The target is a rhodanese domain-containing protein from Campylobacterota.

Target sequence: MFLKDEWTQEELFRNKKILEKEGIKVVVIDTILKPLETIETITYNPYEMNNYPKNTVFVFYCDTGKTTKERIGYYRKKFPNYKCVSLKGGRAYFRPNFQLSDDE

Starting binder sequence: NLGLSPEEVFEMYKEASEDNGFDYKKAGLSPKQVYSMVERIMRKLGWSSPKSAIDFLINFIFDVLFADPNATPEQIQAIFNERLQ

In silico complex, binder last:
């Protein structure tokens, strides 16, 4: 199964909810030292990231999503035991008040 | 204090830049500038690994230059200082 290069914000929220119910961590990686307001983020640190369980999904973001999309192949080579995805739109297009509409 | 000279940190930075597919020369940063930035990342974030801080710094520089290929070393440092506040 091919891993998508990008997730939209909706996909991030939906996939994180689904995967975490199955015991799989989805960790949002801050490459710019600008946390997202309504979701937990950790700062990009390759040596600490390698301590996460192998089934962990890393979702990388930057200001607009262009840099992390460009570098997704590099992140996959650097973290070959993990699934790596870029957040489409980055921090600039992240909507803090977003809610999943089909959560009932 | 990293326990390394600025020249040693700069060599690590050059090696990491090659691994990242980034041409370190485009940033124009001196060994002293890189050393200061690495030390400040480590101090700000409580990190003990200069290698992690160098990888973070390269991601930062790549992001700045991707948005503005003509950014000068002084502009890169100014954005860096603002972001680490």
């Amino acid at each position: 199964m091919f891993l998508k290069d990008e997730w939209t914000q909706e996909e991030l929220f939906r996939n994180k909810k689904i995967l975490e119910k199955e015991g799989i961590k989805v960790v949002v990686i801050d490459t710019i030292l600008k946390p997202l307001e309504t979701i937990e983020t950790i700062t990009y640190n390759p040596y600490e990231m390698n301590n996460y369980p192998k089934n962990t999904v890393f979702v990388f973001y930057c200001d607009t999503g262009k840099t992390t999309k460009e570098r997704i192949g590099y992140y996959r080579k650097k973290f070959p035991n993990y699934k790596c995805v870029s957040l489409k739109g980055g921090r600039a297009y992240f909507r803090p008040n977003f809610q999943l509409s089909d959560d009932e | 204090n990293l326990g390394l000279s600025p020249e040693e940190v700069f060599e690590m930075y050059k090696e990491a830049s090659e691994d990242n597919g980034f041409d370190y020369k485009k940033a124009g940063l001196s060994p002293k500038q890189v050393y200061s930035m690495v030390e400040r990342i480590m101090r700000k974030l409580g990190w003990s690994s200069p290698k992690s801080a160098i990888d973070f710094l390269i991601n930062f520089i790549f992001d700045v230059l991707f948005a503005d290929p003509n950014a000068t070393p002084e502009q890169i440092q100014a954005i860096f200082n603002e972001r680490l506040q």

Every verdict on binding here comes from assessing the interface of a predicted structure, so structures and outcomes alike are computed, not measured.

What happens when the starting binder, the first template, takes F66S and R83V?

Predicted binding is much weaker. In the template, Phe66 on helix 3 rests against target Lys66, and Arg83 on helix 4 against target Ile32 and Leu33. The variant cannot be placed reliably. Shorter side chains may forfeit that packing, but neither mutation can be blamed alone.

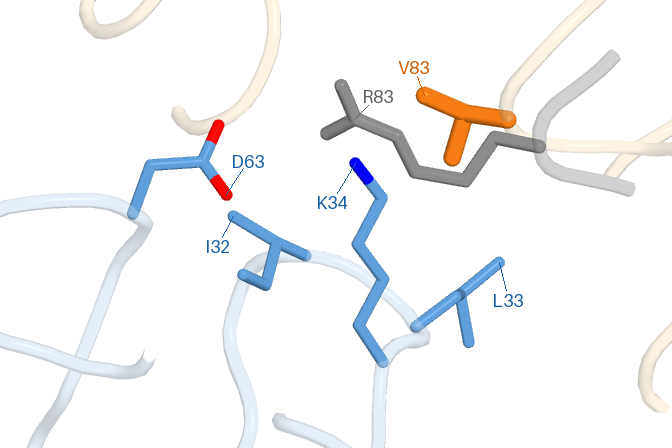
R83V beside target Ile32, Leu33 and Lys34, with the old side chain gray, the new one orange and target residues blue. Each close-up shows one of several predicted models, with close polar atoms joined by dashes; the text counts only contacts that most of the models share.

How do S52D and D63N fare in helix 3?

The pair is computed to be highly unfavorable. Binder Ser52 hydrogen-bonds to target Asn45, and binder Asp63 to target Thr67. Asparagine would remove a negative charge near the target's own Asp63, but the variant has no dependable binding mode, and the template stays.

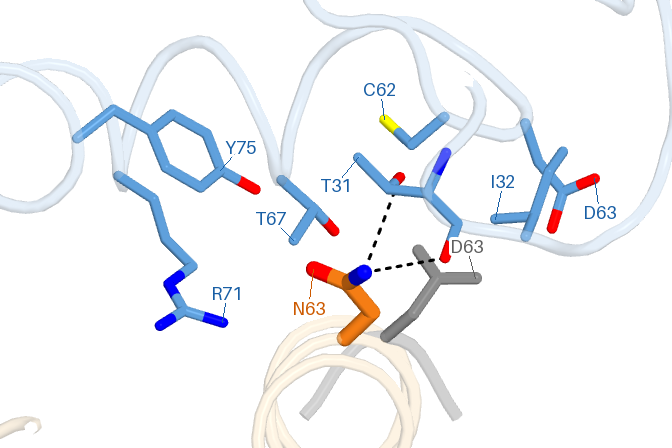
D63N among target residues including Asp63, Thr67 and Arg71.

Does A67K, also in helix 3, make a difference?

Predicted binding is about the same, so the mutation is set aside. Binder Ala67 has no consistent partner, whereas lysine forms a salt bridge with target Asp63. The charges are complementary, yet bring no clear benefit on this template.

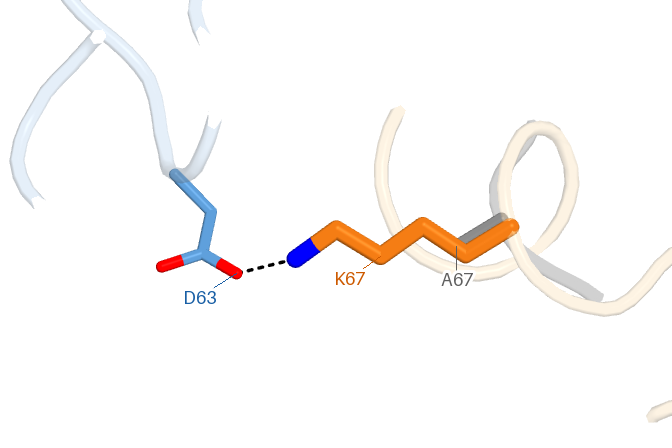
A67K next to target Asp63.

What comes of pairing D55Q with F66D on that helix?

Predicted binding is much stronger, and this variant becomes the template. Binder Gln55 gives up aspartate's salt bridge to target Lys78 but lies against Tyr47 as well as Pro46, while binder Asp19 picks up target Lys78 and Tyr74. Binder Asp66 keeps phenylalanine's contact with target Lys66 and adds hydrogen bonds to Lys66 and Thr67. These gains seem to outweigh the nearby negative charge of target Glu70 and binder Asp63's lost bond to Thr67, though the credit cannot be divided between the mutations.

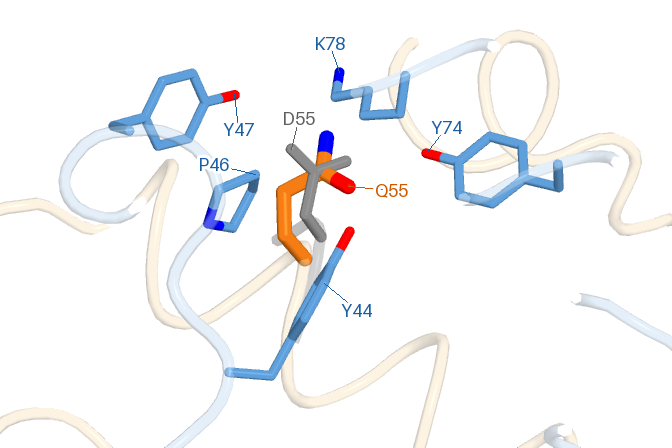
D55Q with target Pro46, Tyr47 and Lys78.

How does helix 1 respond to N20M?

By the model, the variant is far less likely to bind, and it is dropped. Binder Asn20 hydrogen-bonds to target Arg71 and Tyr74. Methionine's side chain cannot replace those bonds, which may be why no convincing complex emerges.

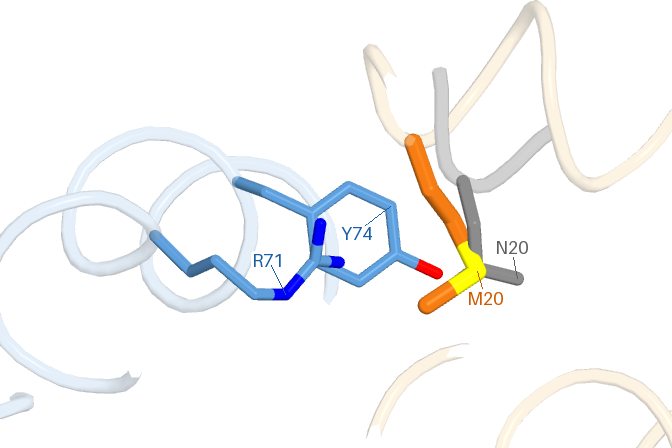
N20M beside target Arg71 and Tyr74.

What about L45Q in helix 2 with S52I in helix 3?

This step is computed to be very unfavorable and is not kept. Binder Leu45 sits against target Leu33 and Thr43, while binder Ser52 bonds to target Asn45. Making a nonpolar contact polar and a polar one nonpolar could spoil either, but the variant's placement is too uncertain to tell.

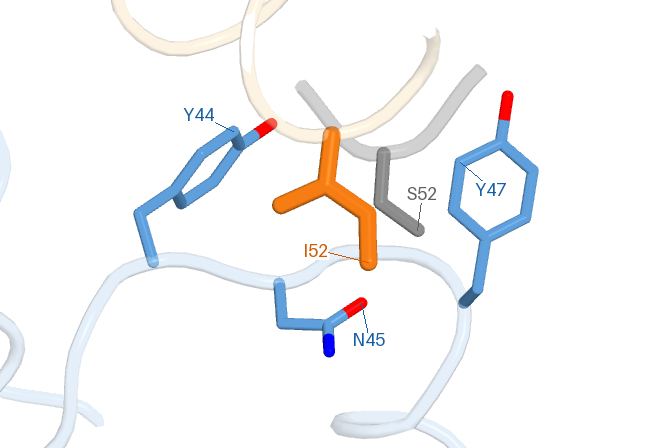
S52I near target Tyr44, Asn45 and Tyr47.

What does A67K do now that the template carries Gln55 and Asp66?

Predicted binding is stronger, and the lysine joins the template. As before, it forms a salt bridge with target Asp63 where alanine has no lasting contact. The same pairing gives a different outcome, suggesting that its value depends on the surrounding interface.

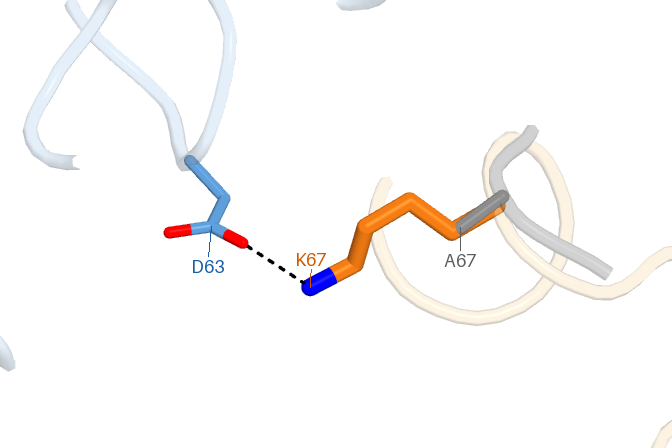
A67K and target Asp63.

What follows from S49N, in the loop before helix 3?

The model makes this variant more likely to bind, and it becomes the template. Binder Ser49 has no regular contact, and asparagine only grazes target Tyr47. So faint a touch hardly explains the gain.

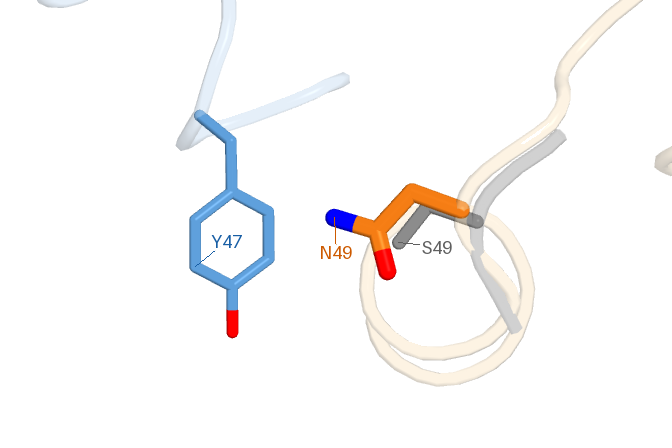
S49N near target Tyr47.

How does the template take D66E together with R83Y?

Predicted binding is far weaker, and both are discarded. Binder Asp66 pairs with target Lys66 and hydrogen-bonds to Thr67, while binder Arg83 bonds to the backbone of target Ile32. A longer acid or an aromatic ring might disturb these bonds, but there is no trustworthy complex to show which.

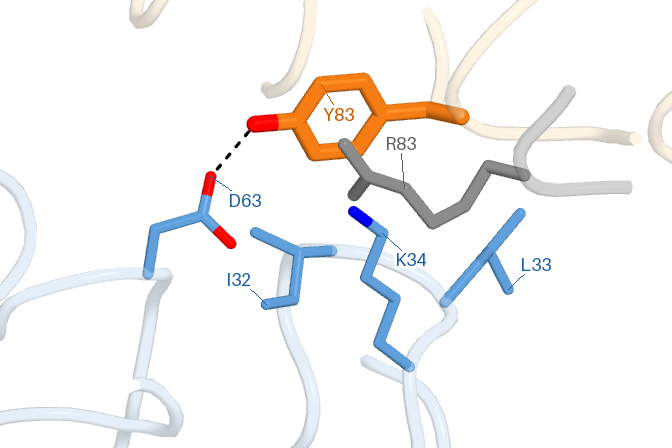
R83Y with target Ile32, Leu33 and Lys34.

And R83L on its own?

It is computed to be strongly unfavorable, so arginine stays. Leucine still touches target Leu33 and Lys34 and removes a positive charge near that lysine, but it loses the hydrogen bond to the Ile32 backbone. Binder Asn20, Leu45 and Phe60 also lose contacts. Packing alone appears insufficient here.

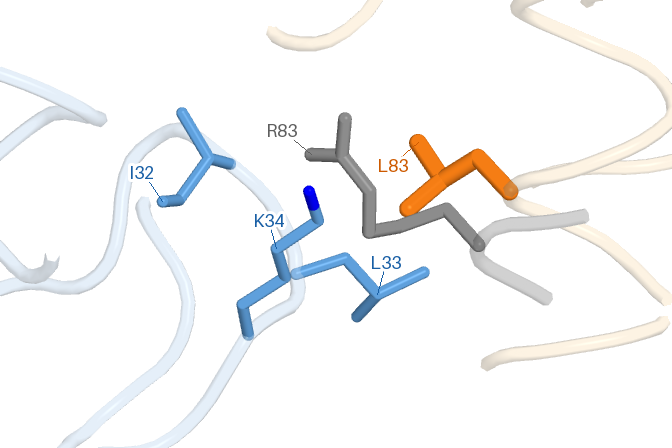
R83L beside target Ile32, Leu33 and Lys34.

What is the effect of F56A in helix 3?

Predicted binding is stronger, and alanine is carried forward. Binder Phe56 presses on target Thr31, Ile32, Leu33 and Thr43, a patch that alanine merely brushes. Although a few contacts elsewhere go, binder Ile41, Gln55 and Asn59 now reach target Leu33, Tyr44 and Thr31, respectively. Removing the ring may let these neighbors settle closer.

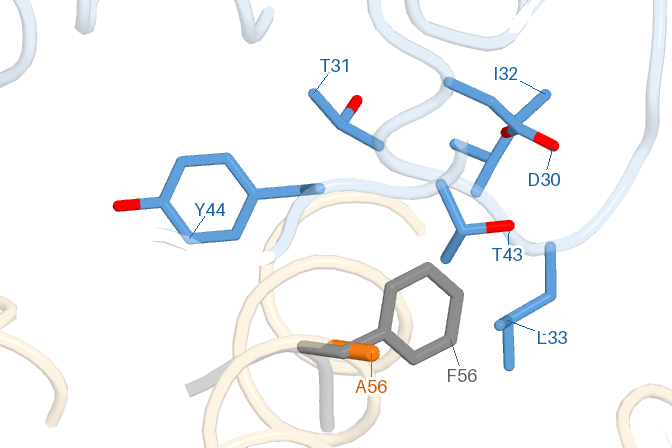
F56A facing target Thr31, Ile32, Leu33, Thr43 and Tyr44.

Does N20Q change anything in helix 1?

The variant is about as likely to bind, by the model, and the template keeps asparagine. Glutamine retains a hydrogen bond to target Arg71 and still leans on Tyr74, though it no longer bonds to that tyrosine. Set against methionine's result, this suggests that an amide able to bond to Arg71 matters.

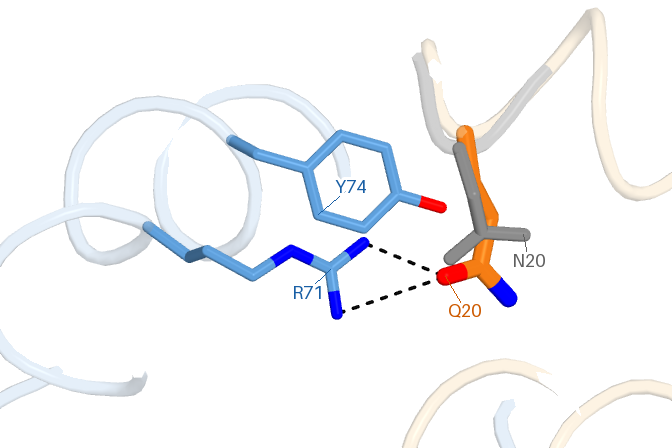
N20Q with target Arg71 and Tyr74.

Where does N59E, in helix 3, lead?

It is computed to be roughly neutral and is not adopted. Glutamate turns binder Asn59's hydrogen bond with target Arg71 into a salt bridge and keeps the bond to Tyr75. Binder Asp19 and Asn20 lose hydrogen bonds to target Tyr74 and Arg71, respectively, perhaps cancelling any gain.

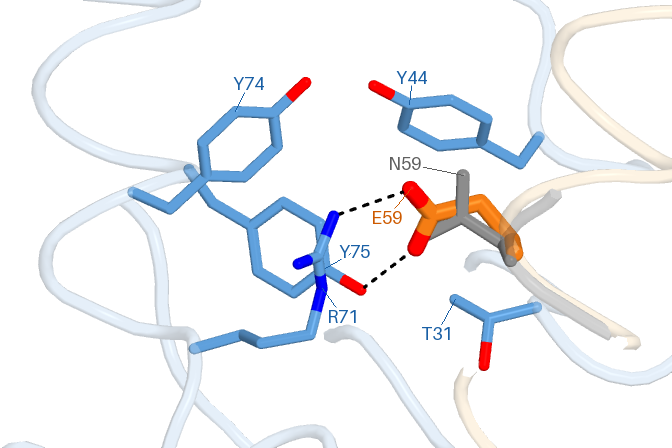
N59E among target Thr31, Tyr44, Arg71 and Tyr75.

How does the neighboring mutation F60L compare with the template?

Predicted binding is essentially unchanged, so phenylalanine remains. Binder Phe60 touches target Leu33 and shares a backbone-to-backbone hydrogen bond with Thr31, while leucine rests on Ile32 instead. A new salt bridge from binder Glu82 to target Lys34 may help even the trade.

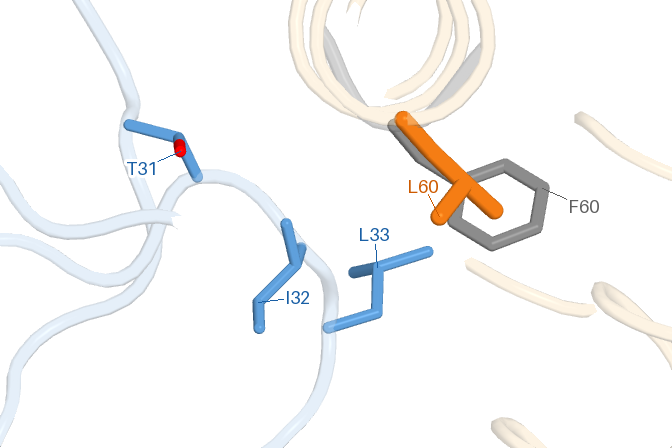
F60L beside target Thr31, Ile32 and Leu33.

What does N49I do in the loop?

By the model, binding is much less likely, and asparagine is retained. Isoleucine loses the light touch on target Tyr47 and finds no other partner. The contacts do not explain so large a drop, though a branched, nonpolar residue may suit the loop's shape less well than serine or asparagine.

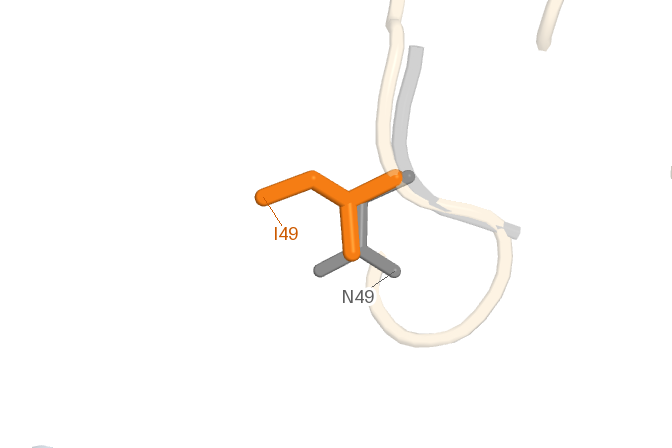
N49I, with the old binder laid onto the new pose and no target residue close enough to draw.

How does F80L play out in helix 4?

Predicted binding holds about level, and the template stands. Binder Phe80 lies against target Leu33, which the new leucine only skims, and binder Leu84 loses its own contact there. Some thinning of this nonpolar cluster seems tolerable.

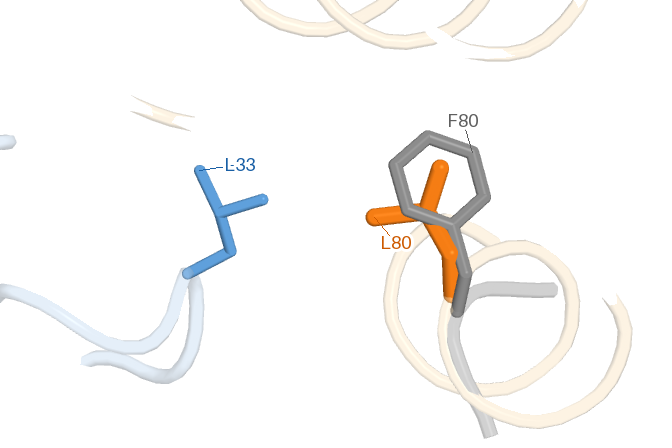
F80L next to target Leu33.

Which design ranks highest overall?

It is the template carrying S49N, D55Q, F56A, F66D and A67K. Its predicted binding is much stronger than the starting binder's, and its interface is modelled with confidence.

Final binder sequence: NLGLSPEEVFEMYKEASEDNGFDYKKAGLSPKQVYSMVERIMRKLGWSNPKSAIQALINFIFDVLDKDPNATPEQIQAIFNERLQ

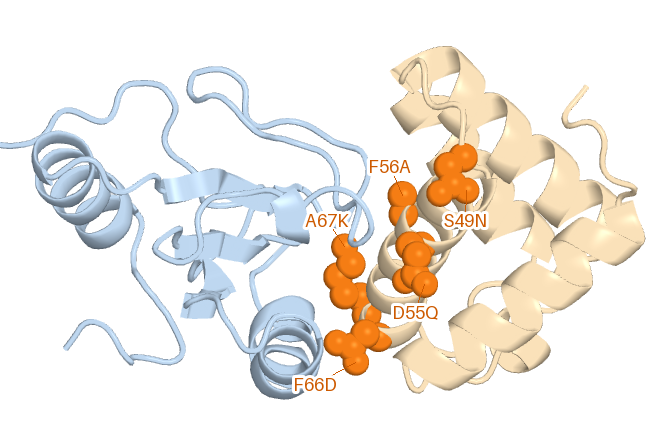
The whole final complex, with the target pale blue, the binder pale orange and side chains that differ from the start as orange spheres.

What does this target want from a binder?

The predictions favor a largely polar face on helix 3. Binder Ser52 bonds to target Asn45, Gln55 lies along target Tyr44, Pro46 and Tyr47, and Asn59 bonds to target Arg71 and Tyr75. Farther along, binder Asp63 and Asp66 bond to target Thr67, and binder Lys67 pairs with target Asp63. On either side, the predictions favor an amide at binder position 20 for target Arg71 and arginine at 83 for the backbone of target Ile32. Nonpolar binder residues at 41, 60, 80 and 84 surround target Leu33, while alanine is preferred to phenylalanine at 56, and asparagine suits the loop at 49.

Leucine at binder position 60 or 80 and glutamate at 59 are each computed to be neutral. The mutations to avoid, by the model, are those that put a nonpolar side chain at 20, 49 or 83. The unfavorable changes at 45, 52, 63 and 66 come only in pairs, so they call for caution without showing what each does alone.